# Reshaping a minibinder for a Paenibacillus Panacea domain protein

The target was an antitoxin SocA-like Panacea domain-containing protein from Paenibacillus, possibly just one domain of it. The site was a largely helical surface of leucines and phenylalanines, mixed with glutamates and lysines.

Target sequence: MLIDKSQYSSVPSSIELLFENDKLDIMKILCLIYALSVKRQRYIKASEILFYFALVNYNLIGIFGGNDCITSPNLYFRFQARFKPLLISMEKLGLLELNANVFTKPEDIKFKITIKGRGFFEENKSEFFIELQEKYLETFELVKFTSENSKKLKEGKL

Starting 64-residue minibinder: SAAAEARRQELDRRLDYAAFGSSKYAEKGQGPVTLESIRALSRVLAELYEEPVLRRWIVRRFFQ

Predicted complex (target, then binder):
């Protein structure tokens, strides 16, 4: 009996490598900040952006629901190292506006989506990013950004 | 089929270029991060999403 190996080889290998791609992550972050700004434009703490990015993109919402949750503290910490350089790259591209001075702690740095950032997302969003946006909006209603919830996420399971 | 495999290989080449620059895996780099390269990646992702098998795989991989 032959297993149809052509169906298993039909998925482009580059799709599996997209998970760690900076360009895709920039669009996912832009999608998040766009969703956070839907009611009003505001400066958003980098820590809030990281919080919701991790909850959605690393499937960590279950920590707060008590359900069976696949958690990976190592993924969270590894992304945290990439995260701020990505935000700075987005600011240099004109997608975000930074709000900080020389005395601002790294966790207190804030970003606001620019007119250019909103336009870029709207021009380039597809069904993937529409689905991602919907997941972010659902998550905002399920888990609030608080110091207690941030602590739970950083520590993994309690 | 051969035609379906050729199309998937073409999409893979376009994704590799958009995600990783002008060569497959770009010497383990990701190529330049510019608005044009981000736009190109977004467009290839939209084309991948038009293929039902590929869309299902992407949804499972990224949204579980």
């Amino acid at each position: 009996m032959l297993i149809d190996k052509s169906q298993y080889s039909s998925v482009p290998s580059s799709i599996e490598l997209l998970f760690e791609n900076d360009k895709l992550d920039i669009m996912k972050i832009l999608c998040l900040i766009y969703a956070l700004s839907v009611k009003r434009q505001r400066y958003i703490k980098a820590s809030e952006i990281l919080f919701y990015f991790a909850l959605v993109n690393y499937n960590l919402i279950g920590i707060f629901g008590g359900n069976d949750c696949i958690t990976s503290p190592n993924l969270y910490f590894r992304f945290q190292a990439r995260f701020k350089p990505l935000l700075i790259s987005m600011e240099k591209l004109g997608l975000l506006e930074l709000n900080a001075n020389v005395f601002t702690k790294p966790e207190d740095i804030k970003f606001k989506i620019t007119i250019k950032g909103r336009g870029f997302f709207e021009e380039n969003k597809s069904e993937f990013f529409i689905e991602l946006q919907e997941k972010y909006l659902e998550t905002f209603e399920l888990v609030k950004f608080t110091s207690e919830n941030s602590k739970k996420l950083k520590e993994g399971k309690l | 089929s051969a035609a379906a495999e050729a199309r998937r290989q073409e999409l893979d080449r376009r994704l590799d270029y958009a995600a990783f620059g002008s060569s497959k895996y770009a010497e383990k780099g990701q190529g330049p991060v510019t608005l044009e390269s981000i736009r190109a990646l977004s467009r290839v992702l939209a084309e991948l999403y038009e293929e039902p098998v590929l869309r299902r795989w992407i949804v499972r991989r990224f949204f579980q």

All structures and outcomes here were computed by a structure prediction model, and none was tested experimentally. Each mutant was built from the best design so far, the incumbent, and compared with it. Edited positions belong to the binder, and the residues they touch belong to the target.

## Helix 3 and its neighbors

The first mutant, W57R+F62Q, replaced two aromatics in helix 3. W57 had rested on the target's V11 and I15, and F62 on L18, F19, L24 and F128. Computed binding went up, and both edits were kept. R57 only grazed the old partners, while Q62 held on to F19 and F128 and hydrogen-bonded to K28 and N57. An amide may suit this border between oily and polar surface, though neither edit was tested alone.

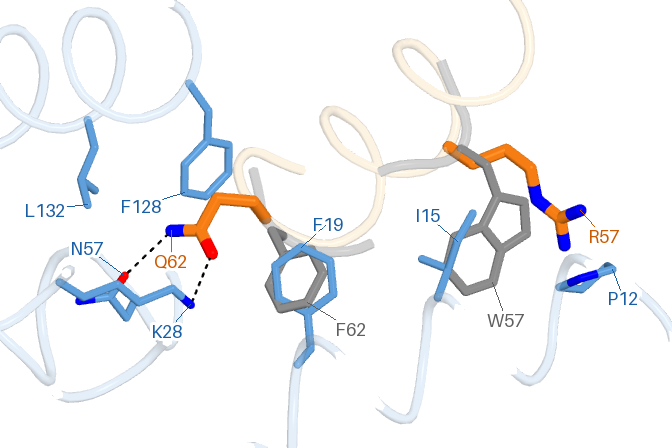
F62Q and W57R near target I15, F19, K28 and N57, with old side chains gray, new ones orange and target residues blue. Here and below, any dashes link polar atoms that lie close in one sampled model; a bond that most other predictions lack is treated as absent in the text.

In D16N+Y49W+R55K, D16 had skimmed target S14, Y49 had lain against E127, F128 and E131 with a hydrogen bond to E131, and R55 had formed salt bridges to both glutamates. Predicted binding held level, so the incumbent stayed. N16 remained peripheral, W49 kept the packing without the bond, and K55 had no stable partner. Those particular polar links seemed dispensable, at least with a positive charge still at 55.

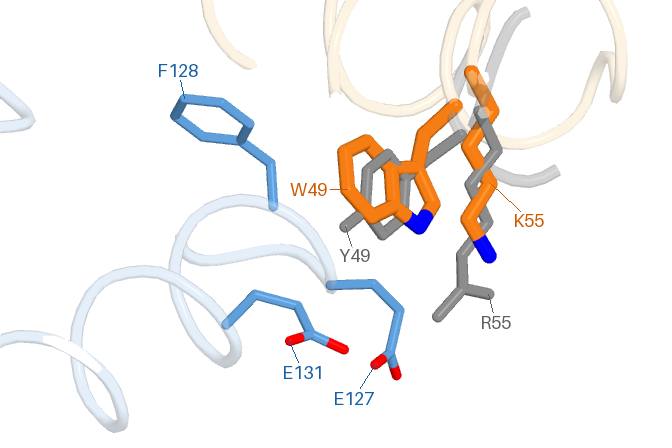
Y49W and R55K beside target E127, F128 and E131.

L45I+Y49F+R55F revisited two of those positions and added L45, which sat on target F128 and F129. This was a far poorer predicted binder, and its pose shifted. I45 lost F129, F49 kept its packing, and F55 met P12 instead of the glutamates. Either the lost charge or isoleucine's different branching could have been responsible.

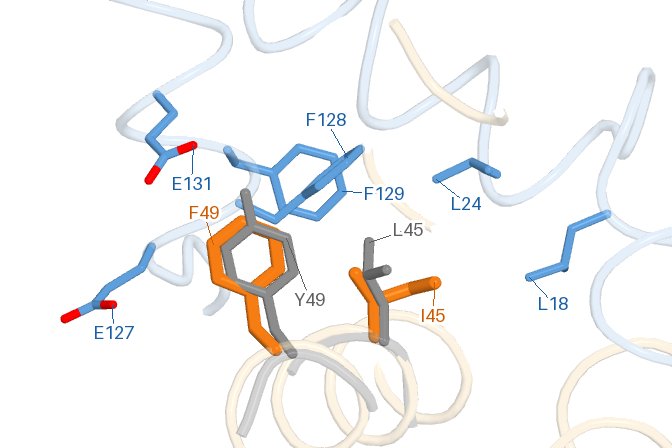
Y49F and L45I around target E127, F128, F129 and E131.

## Helix 1, the loop and the helix 3 tip

Next came D12L+Q30E+F63Y. D12 had hydrogen-bonded to target S14, Q30 had brushed E20 through K23, and F63 had leaned on F128, E131 and L132. The combination was predicted to strengthen binding and became the incumbent. L12 found I15, and binder Q62 gained a backbone hydrogen bond to target N59. These gains perhaps outweighed Y63's looser contact and E30's proximity to the similarly charged D22.

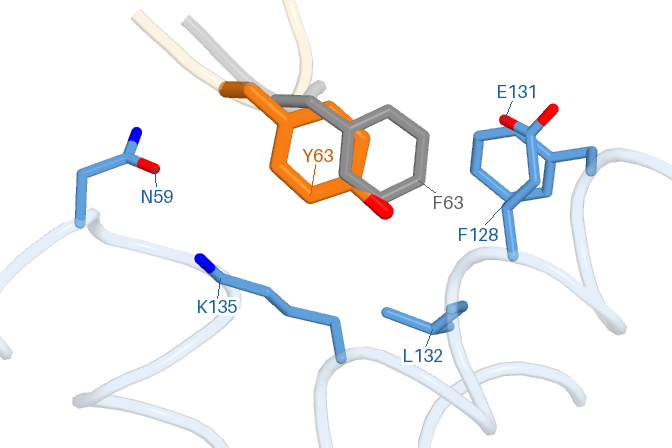
F63Y near target N59, F128, E131, L132 and K135.

L12S+F20P altered the helix 1 residues touching target I15 and L17, respectively. Computed binding hardly moved. Both new side chains made only glancing contact, and binder A19 lost its backbone hydrogen bonds to target N21 and K23, suggesting some slack along this edge.

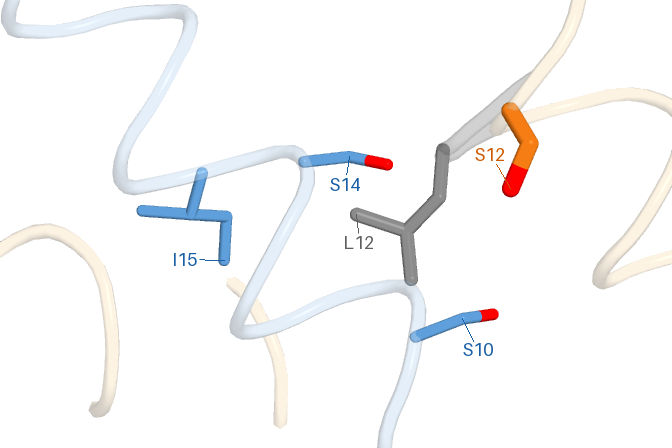
L12S beside target S10, S14 and I15.

E30T+R55I removed both the acid near target D22 and the salt bridges to E127 and E131. By the model, the mutant was far less likely to bind. T30 touched N21 and made a backbone hydrogen bond to K23, but I55 found no lasting partner, and binder I58 left target F19 and F128. Losing the positive charge plausibly cost more than easing the repulsion returned.

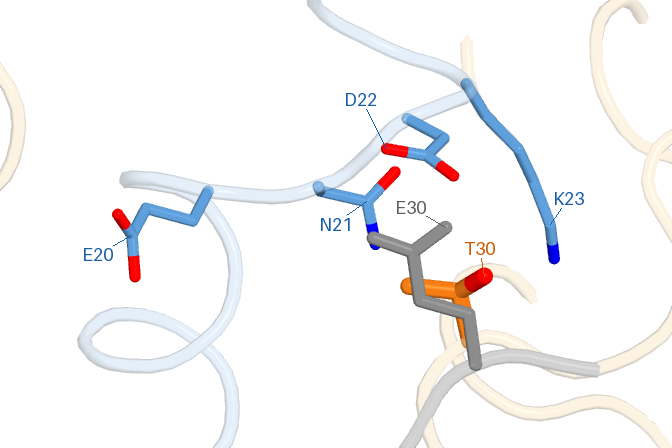
E30T alongside target E20, N21, D22 and K23.

In A18F+S37I+R55G, A18 had grazed target K23, S37 had rested against it, and R55 had paired with the glutamates. Expected affinity dropped sharply. The bulkier F18 and I37 reached nothing new, G55 had no steady contact, and binder L45 lost target F128. Glycine removes the charge and tends to destabilize helices, and either effect might have mattered.

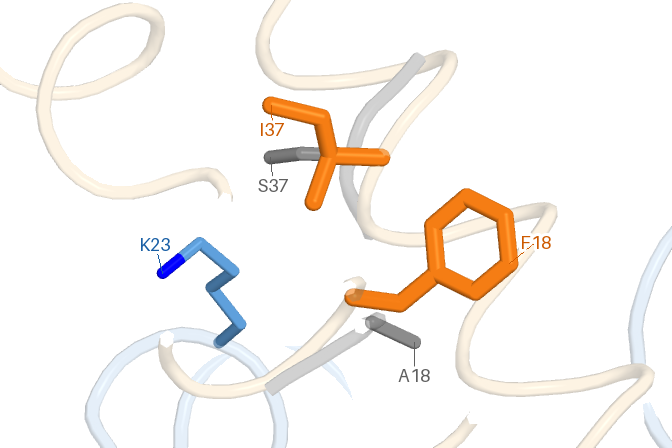
S37I and A18F around target K23.

## Helix 2 and the acidic patch

Y49H+R55M+R57M changed the two residues facing target E127 and E131, plus R57, now on I15. Computed binding went down. H49 preserved the tyrosine's contacts, M55 settled on F128, and M57 spread over Y8, P12 and I15. The added nonpolar contact apparently did not make up for the lost charges.

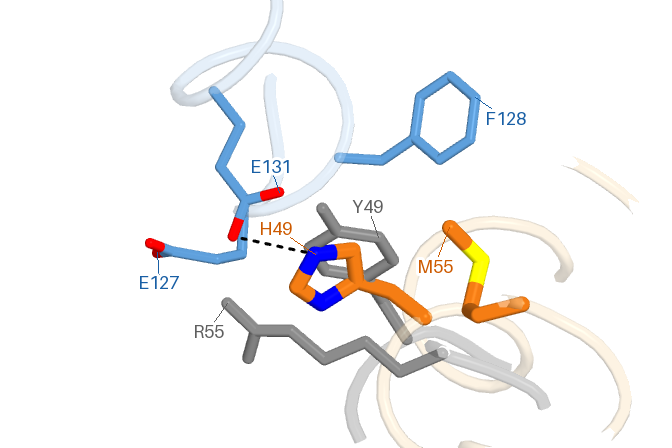
Y49H and R55M facing target E127, F128 and E131.

Before P32E+V33W+I38E, loop residues P32 and V33 had only skirted the target, while I38 nestled among K23, I26, M27 and F120. The mutant was a much poorer predicted binder, and the model could not place it reliably. With no contacts to read, a reasonable guess is that E38 put a charge where it would be costly to bury.

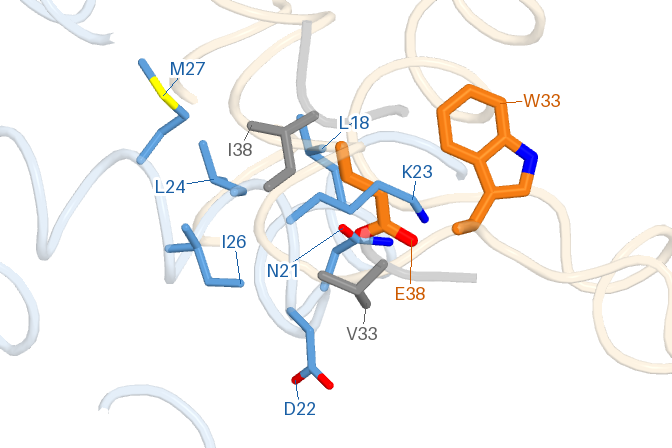
I38E and V33W, overlaid on the earlier design's pose, near target K23, I26 and M27.

## Around the target's N-terminal stretch

R61V+Y63I replaced R61, which paired with target E16 and touched F19, and Y63, loosely near E131 and L132. Expected affinity was essentially unchanged. V61 lay against I15 and E16, and I63 had no regular partner, so the salt bridge to E16 looked optional.

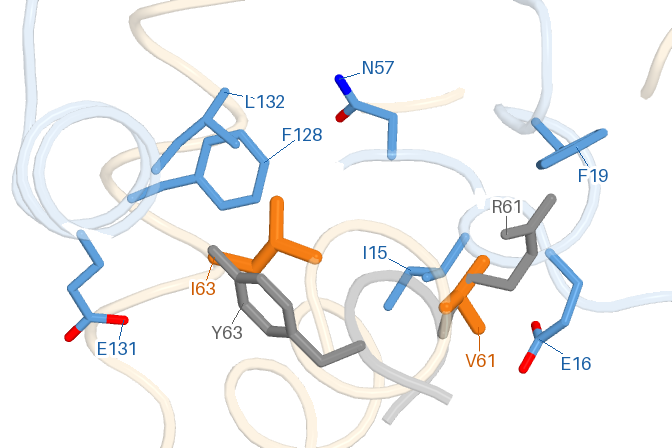
R61V and Y63I with target I15, E16, F19, E131 and L132.

With L12Y+A19G+R57M, the edits fell on two residues touching target I15 and on A19, whose backbone bonded to N21 and K23. The model found binding about as likely as before. Y12 covered P12 and I15, M57 reached V11, and G19 lost the bonds. Gains and losses may have cancelled.

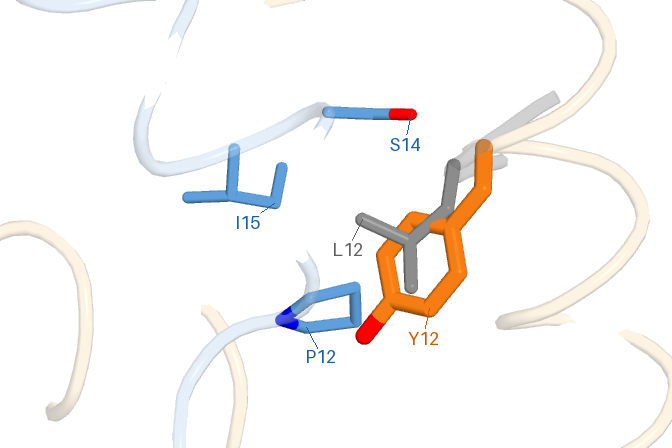
L12Y beside target P12, S14 and I15.

D16E+R55E lengthened the acid that hydrogen-bonded to target S14 and reversed the charge facing E127 and E131. It was predicted to weaken binding greatly. The pose shifted, with binder E16 reaching target Y8 and L17 while E55 went unpartnered. Repulsion from the acidic patch is the likeliest explanation.

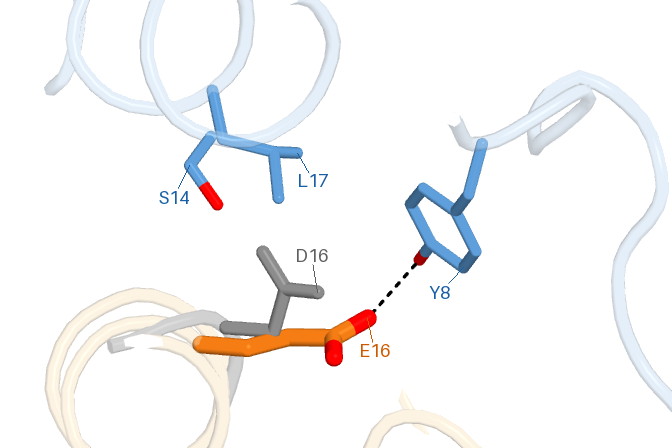
D16E near target Y8, S14 and L17.

A19S+L54I+Q62T involved the backbone-bonded A19, L54 at the fringe of target I15, and Q62, which touched F19 and F128 and bonded to K28, N57 and N59. The result was a poorer predicted binder. S19 still bonded to N21 and K23, and I54 stayed marginal, but T62 retained only F128. Threonine was probably too short to reach glutamine's polar partners.

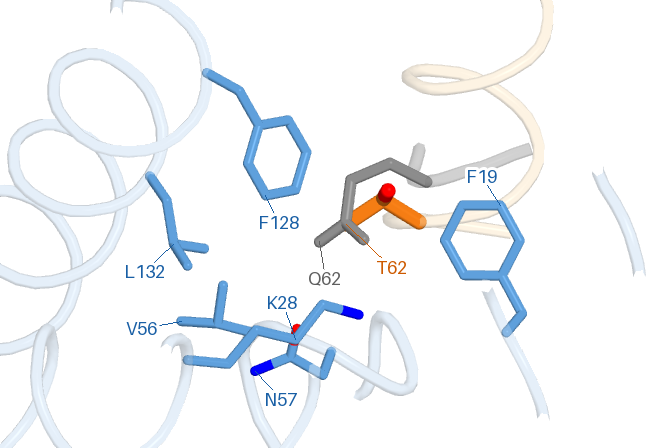
Q62T among target F19, K28, N57 and F128.

## Along the target's phenylalanines

In D16E+R39H+L45Y, D16 had bonded to target S14, R39 had touched F120 and N124 and paired with E123, and L45 had covered F128 and F129. Computed binding stayed about even. Binder E16 barely reached S14, H39 traded the salt bridge for a hydrogen bond to N124, and Y45 contacted L18, L24 and F128. Position 45 apparently had room for a ring, and tolerance of D16E here pointed to R55E as the earlier problem.

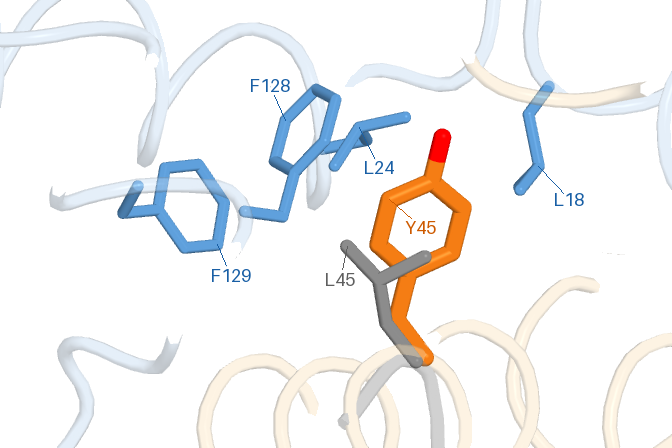
L45Y among target L18, L24, F128 and F129.

S42Q+R55F enlarged a serine hovering near target M27, N124 and F129, and again replaced the salt-bridging arginine. Predicted binding fell steeply. In a shifted pose, Q42 pressed against M27 and F129, but F55 made no lasting contact, which again suggested that position 55 needed its charge.

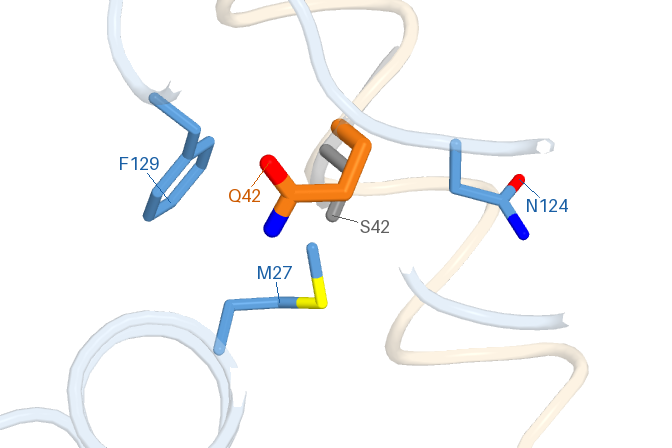
S42Q near target M27, N124 and F129.

E30L+I38V+R61P edited the acid near target D22, the isoleucine among K23, I26, M27 and F120, and the arginine on E16 and F19. These edits were expected to reduce affinity severely. V38 lost I26, L30 and P61 scarcely touched the target, and binder Q62 lost its bond to K28. Since valine had been tolerated at 61, proline may have distorted helix 3, though the smaller residue at 38 could also have contributed.

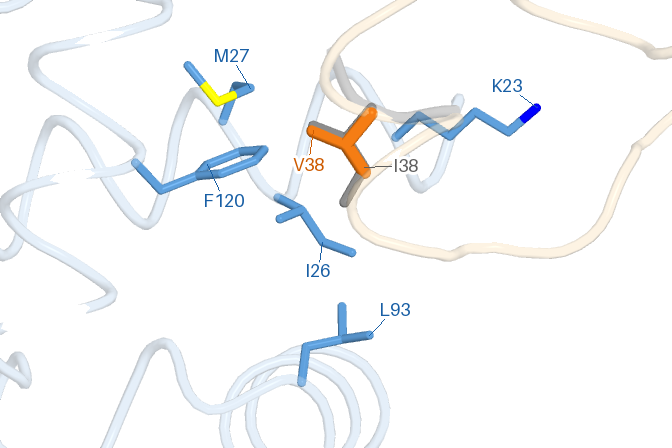
I38V among target K23, I26, M27, L93 and F120.

For Y49F+R61H+Y63F, the starting contacts were Y49's packing and hydrogen bond at target E131, R61's hold on E16 and F19, and Y63's light touch around L132. The mutant was a better predicted binder and took over as incumbent. F49 kept the packing, H61 touched I15, E16 and F19, and the restored F63 returned to F128, E131 and L132. Closer nonpolar packing may have helped, but helix 1 contacts also rearranged, and no single edit can be credited.

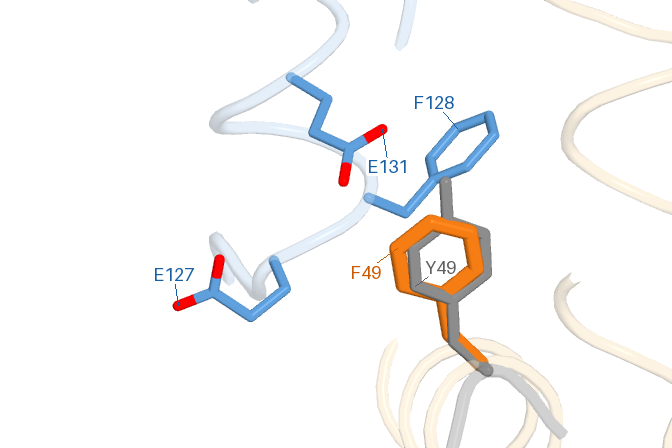
Y49F against target E127, F128 and E131.

## Around the target's K23

L35M+S37D changed L35, seated on target L93, L95 and F120, and S37, beside K23. Predicted binding was much the same, and neither edit was kept. Both residues retained their partners. Methionine seemed a fair substitute for leucine, while D37 formed no salt bridge with the lysine.

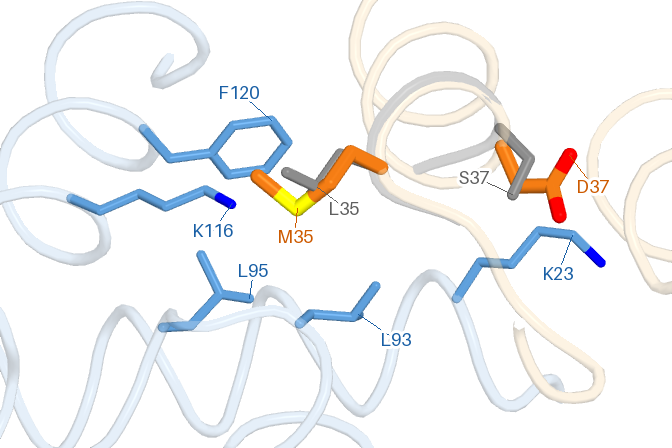
L35M and S37D with target K23, L93, L95 and F120.

In A18G+F20S+F63M, A18's backbone had bonded to target K23, F20 had rested on L18 and N21, and F63 on F128, E131 and L132. Binding became far less likely, by the model. M63 kept its partners, but the pose shifted, G18 and S20 disengaged, and binder L12 and L15 lost contacts. Helix 1 probably lost its seating. Because an earlier incumbent had tolerated F20P, the glycine or the helix's rearranged contacts may have made the difference.

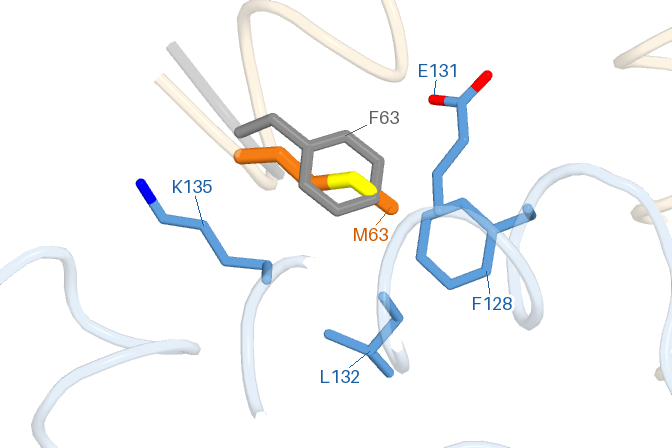
F63M beside target F128, E131, L132 and K135.

## The whole interface

The best design carried D12L+Q30E+Y49F+W57R+R61H+F62Q, with position 63 back at phenylalanine. It was a far better predicted binder than the start, with a confidently modelled interface.

Final sequence: SAAAEARRQELLRRLDYAAFGSSKYAEKGEGPVTLESIRALSRVLAELFEEPVLRRRIVRHQFQ

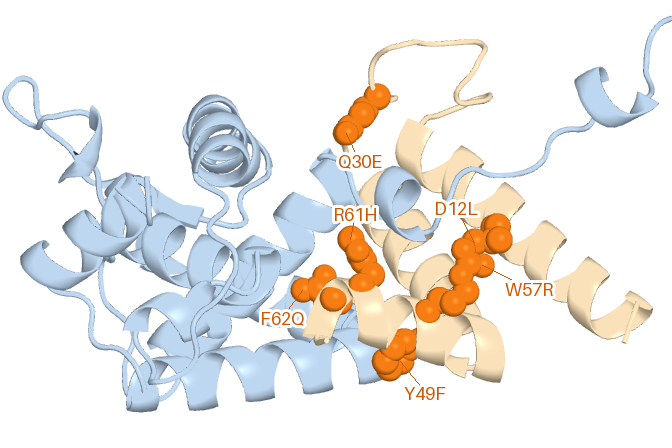
The final complex, with the target pale blue, the binder pale orange and side chains that differ from the start as orange spheres.

The predictions favored a broad nonpolar face: binder L35 and I38 around target F120, binder L45, F49, I58 and F63 around target F128, and binder L12, L15 and F20 on target L18. Position 49 accepted several aromatic rings and did not appear to need a hydrogen bond. At 62, the favored side chain was glutamine, long enough to reach target K28 and N57 while still touching F128.

The most consistent preference was for a positive charge at binder position 55, near target E127 and E131. Lysine was tolerated in place of arginine, whereas every mutant with a neutral or acidic residue there was a poorer predicted binder, although each carried other edits too. With the same caution, the predictions argued against an acid or a smaller side chain at 38, threonine at 62, proline at 61, and trimming positions 18 and 20 together.